The target is a deazaflavin-dependent oxidoreductase (nitroreductase family) from an unclassified Mycobacterium.

Target sequence: MAGSKYWYTALLRHTGRRSGKSYATPLMAMRVRDGFLIALPYGTNVDWLRNVQVAGRASLQLRGQTYEVADPVIVDPATALPQLSATMRNAIRWLGVKNYLKLRRASTAITSAPGFPFDSA

Starting minibinder sequence: MSKEKLKEYLKMLREGLKEFDDLDPDTIIQVMQPIIVKILAEQIPGENGKPKLRFVVEDADGNVVLKSEDVDEVADKFLELYDEAESQ

Co-folded model of the target and the binder:
Amino acid sequence: MAGSKYWYTALLRHTGRRSGKSYATPLMAMRVRDGFLIALPYGTNVDWLRNVQVAGRASLQLRGQTYEVADPVIVDPATALPQLSATMRNAIRWLGVKNYLKLRRASTAITSAPGFPFDSA
Amino acid sequence: MSKEKLKEYLKMLREGLKEFDDLDPDTIIQVMQPIIVKILAEQIPGENGKPKLRFVVEDADGNVVLKSEDVDEVADKFLELYDEAESQ
């Protein structure tokens, strides 16, 4: 699969505030200079994304690390292309997804602290 | 999304999820949730006491229409339902 080497499985975890159930949402994430680009293969009408947008922040796990991320912005490939190398742009185009979420990595040294669930409302 | 890209997507997620070995066994894994049809995954007993994933396809009414470890079957069922809903 061409371009797949730039996409990692990232995990959003949260606990239903009322139900107590554990939820995990695996996401395809690409590292970019100041954060992450998340593929949205089926659009923006999904609960996890709404929760992230309302909170303005989330905890993202990938490759054994937890990252605090913030400032969610929905981008299209045209907006994302000036921020990426030619190789990364090809990986984006090959995936064929029209909508992406940009998350900025918050500068934090507290990766040893438990992450806060983004849907604690 | 073509069948082949969906199959590759599912395979990539399944392999990537192996890196997360501390999921609660009854965690609901939300693989793909467009409003009209969903792919979820559940942990089932695997080899050597390690869990593995089985995909679950739900139709627009929330009925389970397939449980399978076979990405071909999952992709076929999902796209069948997704394409039907899109054509209406």
């Amino acid at each position: 699969m061409a371009g797949s080497k730039y996409w990692y499985t990232a995990l959003l975890r949260h606990t239903g505030r009322r139900s107590g159930k554990s939820y995990a949402t695996p996401l395809m994430a690409m590292r970019v200079r100041d954060g992450f680009l998340i593929a949205l293969p089926y659009g923006t009408n999904v609960d996890w994304l709404r929760n992230v947008q309302v909170a303005g922040r989330a905890s993202l796990q990938l490759r054994g690390q937890t990252y605090e991320v913030a400032d969610p912005v929905i981008v299209d490939p045209a907006t994302a292309l000036p921020q990426l190398s030619a190789t990364m742009r090809n990986a984006i185009r090959w995936l064929g997804v029209k909508n992406y979420l940009k998350l900025r990595r918050a500068s934090t040294a507290i990766t040893s602290a438990p992450g806060f669930p983004f849907d604690s409302a | 999304m073509s069948k082949e890209k969906l199959k590759e997507y599912l395979k990539m997620l399944r392999e990537g999820l192996k890196e997360f070995d501390d999921l609660d066994p009854d965690t609901i894994i939300q693989v793909m949730q467009p409003i009209i049809v969903k792919i979820l995954a559940e942990q089932i007993p695997g080899e050597n006491g390690k869990p593995k994933l089985r995909f679950v396809v739900e139709d627009a009414d929330g009925n389970v229409v397939l449980k399978s470890e076979d990405v071909d079957e999952v992709a076929d069922k999902f796209l069948e339902l997704y394409d039907e809903a899109e054509s209406q």

All structures here are predicted, and every verdict on binding is computed from them rather than measured.

## Mutant 1: Y9S

With Y9S in place, the binder is predicted to bind less readily than the starting design, our first baseline. Y9, in the binder's first helix, rests against target M28, and with serine there the model finds no reliable placement for the binder. Serine is probably too small to replace the ring's hydrophobic surface, so Y9 stays.

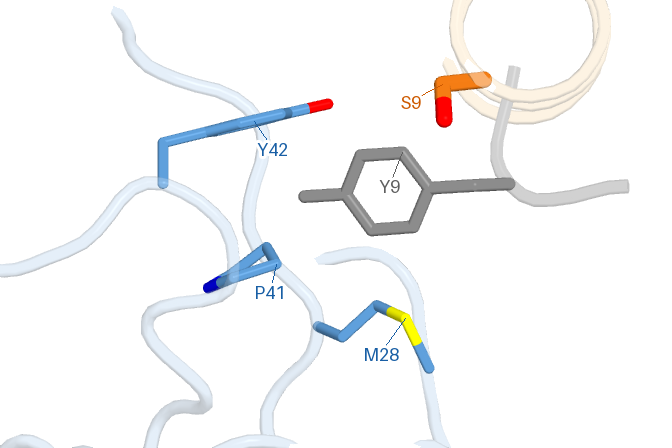
Y9S beside target M28, P41 and Y42, with the old side chain in gray, the new one in orange and target residues in blue. Here and below, any dashes link polar atoms that lie close in one sampled model; the text counts only contacts that most of the models share.

## Mutant 2: V31P

Here the binder carries V31P, and it far outperforms the baseline in predicted binding. This loop position hardly meets the target: valine grazes target P26, and proline grazes T25. The binder as a whole shifts, however. Its Y9 moves from target M28 to W7, and its L13 gains packing and a backbone hydrogen bond with target Y8. Binder M1 and K5 let go of target Y42 and W94, respectively.

Proline restricts the backbone, so it may shape the loop in a way that seats the first helix better. This mutant becomes the baseline.

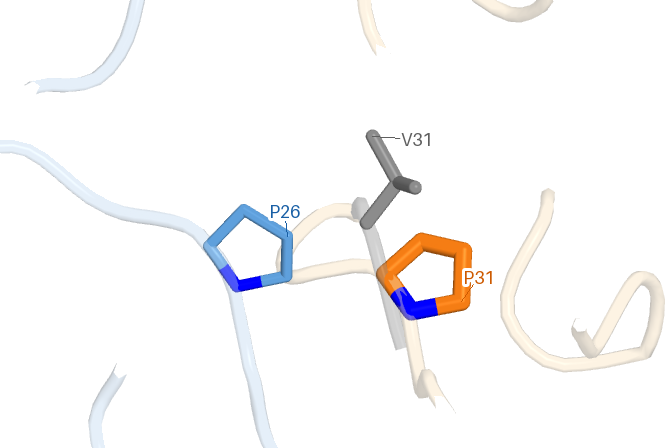
V31P next to target P26.

## Mutant 3: M12I

The swap is M12I, and the predicted hold on the target is much looser. In the baseline, M12 extends from the first helix to target Y6 and W7, whereas the mutant cannot be placed with confidence. Flexible methionine fits well against aromatic rings, and the shorter, β-branched isoleucine probably cannot follow the same path. M12 is kept.

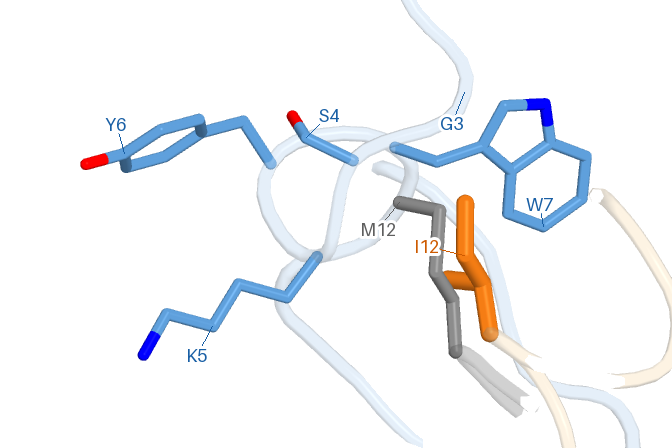
M12I with the target stretch from G3 to W7.

## Mutant 4: G16A

With G16A, the binder is expected to engage the target less readily. G16, in the first helix, just brushes target Y6 and Y8, and alanine makes no lasting contact. Binder Y9 and M12 both lose target W7, and L13 loses its backbone hydrogen bond to target Y8. Even a methyl group may keep the helix from sitting close to this target loop. Glycine stays.

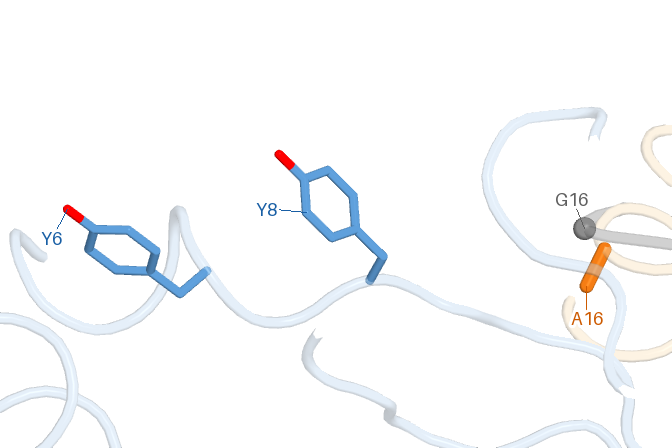
G16A near target Y6 and Y8.

## Mutant 5: D24N, M32Q and P34I

This mutant carries D24N, M32Q and P34I, and falls far short of the baseline in predicted binding. All three are loop positions. Binder D24 has no stable partner, M32 nestles among target L27, Y42 and W48, and P34 leans on Y42. The mutant has no dependable bound arrangement. Disturbing that hydrophobic patch is a plausible cause, but no one swap can be blamed, and none is kept.

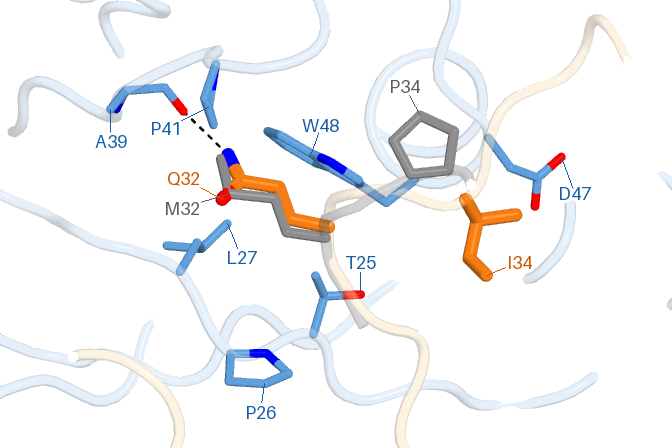
M32Q and P34I with target residues including L27, P41 and W48.

## Mutant 6: Q33S

The change is Q33S, and the modelled grip loosens. Glutamine in this binder loop lies against target Y42, while serine only skims V46, D47 and W48. The binder shifts, and its F20 picks up target T9, but Y9 loses target W7, L13 its packing with target Y8, and L17 its backbone hydrogen bond to Y8. The cost seems to reach the first helix, and the baseline stands.

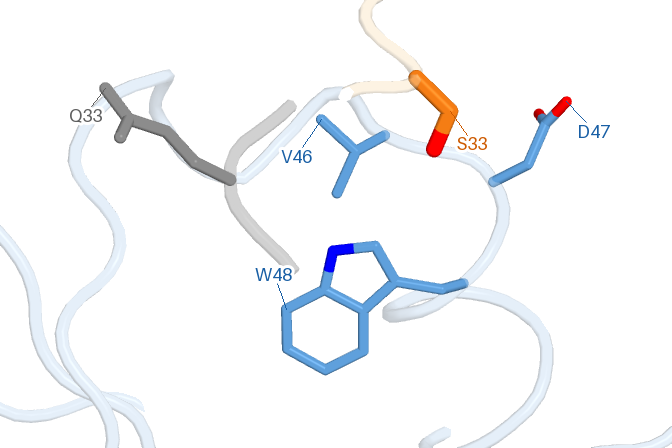
Q33S near target V46, D47 and W48, with the old binder laid onto the new pose.

## Mutant 7: D22N, T27E and Q33S

Given D22N, T27E and Q33S together, the binder is predicted to bind far more readily. Among these loop residues, T27 lay against target Y23 and A24, whereas E27 lies along target R13 and forms a salt bridge with it. N22 gives up the hydrogen bond that D22 made to target Q61, and S33 this time keeps contact with target Y42.

The new charge pair is the most appealing explanation, especially as Q33S alone was unfavorable, but T27E is not isolated here. All three swaps enter the new baseline.

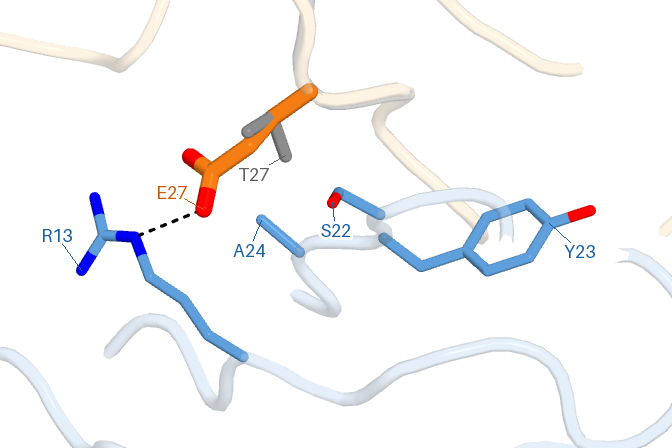
T27E with target R13, S22, Y23 and A24.

## Mutant 8: M12I, G16A and P34I

Here the binder bears M12I, G16A and P34I, and its computed binding is far below the baseline's. Beforehand, M12 meets target W7, G16 sits lightly by Y6 and Y8, and P34 rests on Y42 and V46. Afterwards, no convincing complex emerges. Both helix swaps were unfavorable singly on the previous baseline, so this says little about P34I. All three are dropped.

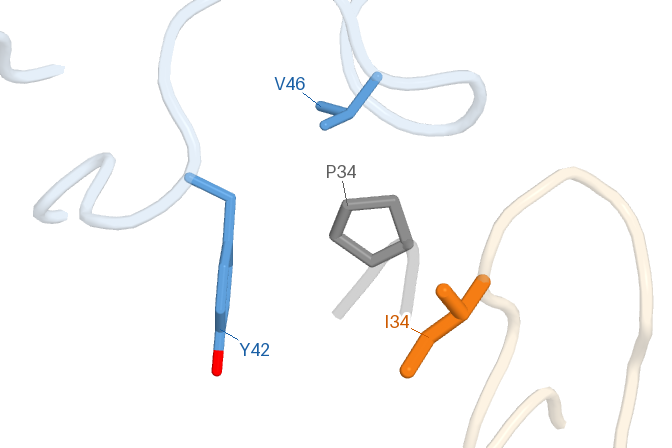
P34I by target Y42 and V46, with the mutant laid onto the earlier design's pose.

## Mutant 9: E8K, M32Q and P34I

The swaps are E8K, M32Q and P34I, and the predicted hold is much weaker. Binder E8, in the first helix, has no persistent target contact, while M32 and P34 cover the patch around target Y42. The mutant's placement is too uncertain to read new contacts. The two swaps shared with mutant 5 are the likelier culprits, though the charge reversal may contribute. The baseline is unchanged.

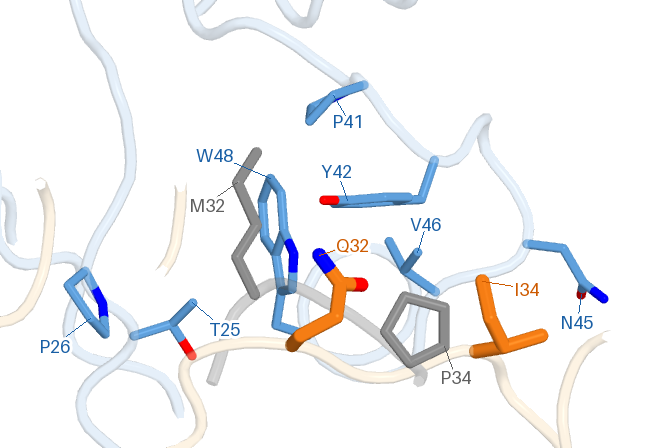
M32Q and P34I with target residues including Y42, V46 and W48.

## Mutant 10: E8K, M12I and P34I

With E8K, M12I and P34I, the binder is expected to bind much less readily. I12 only grazes target T9, where methionine had engaged W7, and I34 leaves target Y42 to skim N45, V46 and D47. The binder moves, bringing its K8 onto target W94, M1 onto Y42 and K5 onto P41, while its Y9 and L13 lose target W7 and Y8. The contacts gained near the binder's N-terminus apparently do not repay those lost, and nothing carries forward.

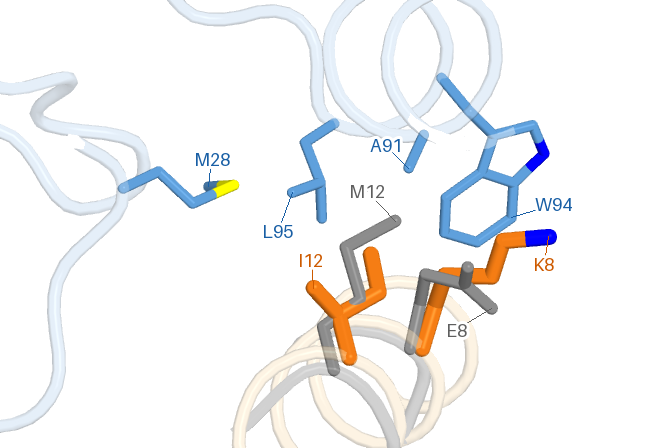
M12I and E8K with target M28, A91, W94 and L95, the old binder laid onto the new pose.

## Mutant 11: D24N, M32Q and P34I

This binder carries D24N, M32Q and P34I on the current baseline, and greatly underperforms it in predicted binding. Binder D24 still has no regular partner, M32 and P34 again start out against target Y42, and again the mutant cannot be reliably positioned. The gains of mutant 7 do not appear to offset these swaps, which are discarded.

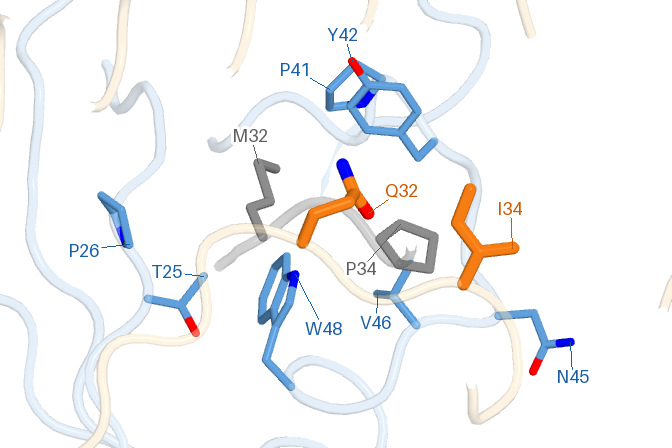
M32Q and P34I near target P41, Y42, V46 and W48.

## Mutant 12: E8K, L23F and P34I

The changes are E8K, L23F and P34I, and the computed grip is far looser. In the baseline, E8 makes no sustained contact, loop residue L23 lightly brushes target L11 and R13, and P34 meets Y42 and V46. No trustworthy complex shows whether phenylalanine can fit. Every mutant so far containing P34I fares badly, which casts suspicion on it, but it has always had company. The baseline stays.

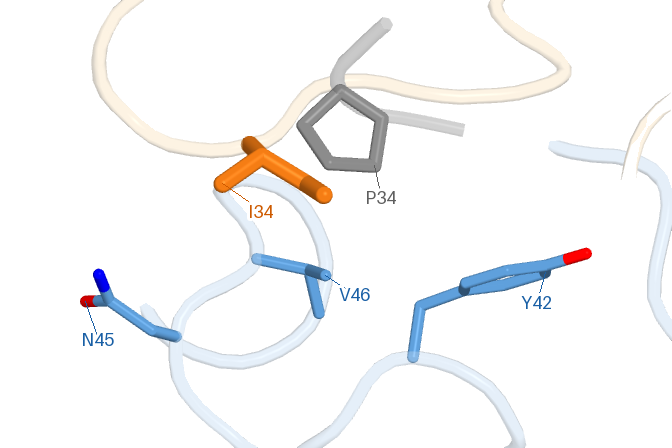
P34I with target Y42, N45 and V46.

## Mutant 13: M12I

With M12I alone on the current baseline, the binder is predicted to bind far less readily. Methionine's contact with target W7 gives way to a glancing one with Y8. Binder L13 and L17 lose their backbone hydrogen bonds to target Y8, and F20 loses its packing there. Binder Y9 gains a hydrogen bond to Y8 and E27 reaches target A24, but this seems poor compensation. M12 probably helps seat the whole helix, and it is retained.

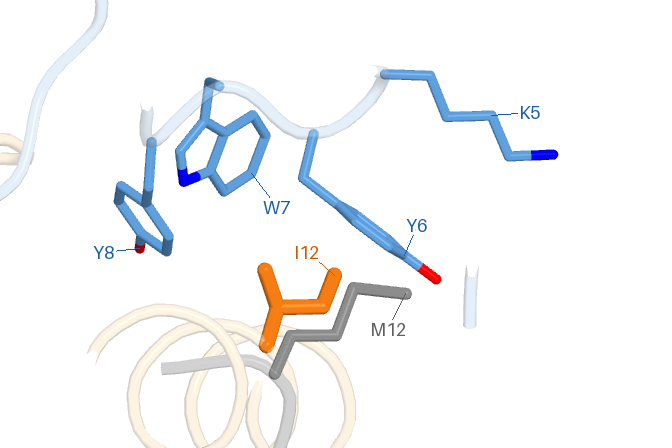
M12I alongside target K5, Y6, W7 and Y8.

## Mutant 14: M32Q

Here the binder has only M32Q, and it trails the baseline in predicted binding. Like methionine, glutamine contacts target Y42 and W48. It loses L27 but adds T25, P41 and a hydrogen bond to the backbone of A39. Despite that bond, a polar amide seems to suit this largely hydrophobic site less well, so M32 stays. The penalty is smaller than in mutants 9 and 11, suggesting that their other swaps add to the damage.

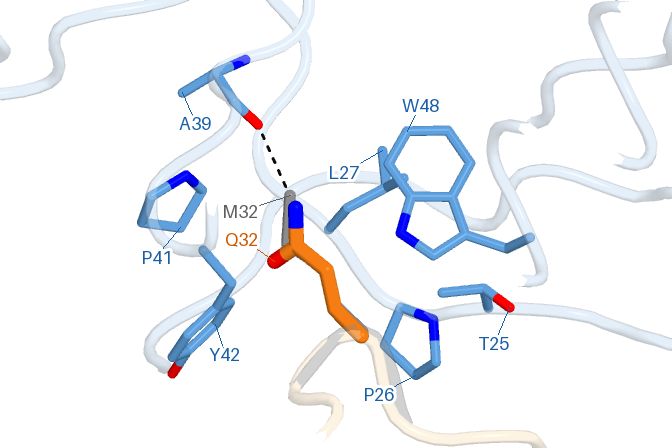
M32Q among target T25, L27, A39, P41, Y42 and W48.

## Mutant 15: F20N

The swap is F20N, and the predicted hold slackens greatly. F20, in the loop after the binder's first helix, fits against target Y8, A10, L11 and Q61. With asparagine, the model cannot settle on a bound position. A small polar side chain presumably cannot cover the surface that the ring does. F20 is kept.

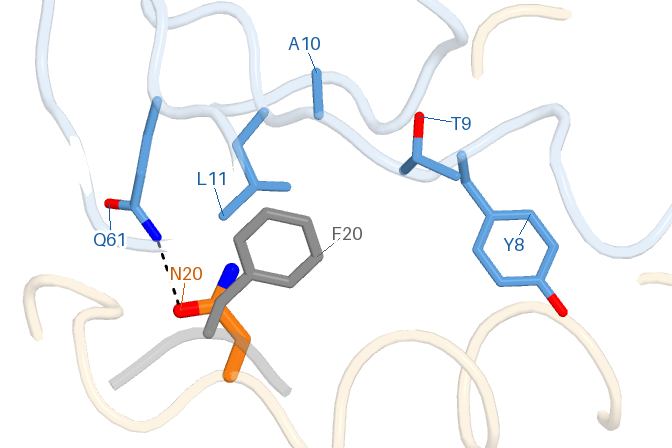
F20N with target Y8, T9, A10, L11 and Q61.

## Mutant 16: L17V, I28Y and Q30M

Given L17V, I28Y and Q30M, the binder is expected to bind much less readily. Helix residue L17 touched target Y8 and L11 and made a backbone hydrogen bond to Y8, whereas valine merely grazes P26. In the binder's loop, Y28 preserves the contacts with target K21 and Y23 and the backbone pairing with S22 and A24. M30 keeps its backbone bonds to target A24 and T25 and also reaches H14, D47 and W48.

Despite some gains elsewhere, binder Y9 loses target W7, L13 its hydrogen bond to Y8, and F20 its contact with Q61. These losses point toward L17V, though the swaps cannot be separated. None is kept.

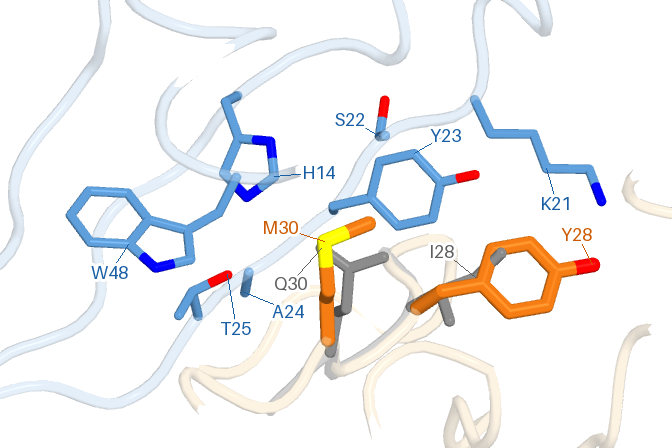
Q30M and I28Y with target H14, K21 through T25, and W48.

## The design and its interface

The best design overall is mutant 7, which carries D22N, T27E, V31P and Q33S and is predicted to bind far better than the start.

Final sequence: MSKEKLKEYLKMLREGLKEFDNLDPDEIIQPMSPIIVKILAEQIPGENGKPKLRFVVEDADGNVVLKSEDVDEVADKFLELYDEAESQ

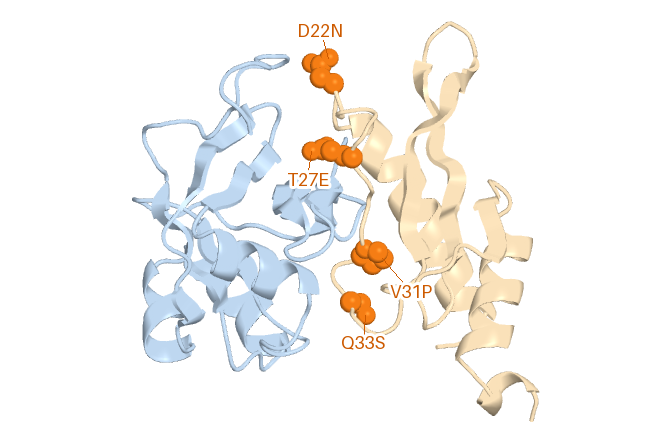
The whole final complex, with the target pale blue, the binder pale orange and the side chains that differ from the start as orange spheres.

The predictions favor a first helix seated against target W7 and Y8. That means an aromatic ring at binder position 9, flexible methionine at 12 and glycine at 16, with L13 and L17 making backbone hydrogen bonds to target Y8. Just beyond, they favor a large hydrophobic ring at 20.

In the binder's loop, positions 28 and 30 pair with the target's strand through their backbones, proline is favored at 31, and M32 and P34 cover the patch around target Y42. An acidic residue at 27, facing target R13, looks useful, although its support comes only in combination with N22 and S33.

The predictions argue against shrinking Y9, branching position 12, enlarging G16, or putting polar amides at 20 or 32. Replacing P34 or shortening L17 also looks risky, on evidence from combined swaps only. Extra contacts elsewhere are not expected to help if the helix loses its hold on target W7 and Y8.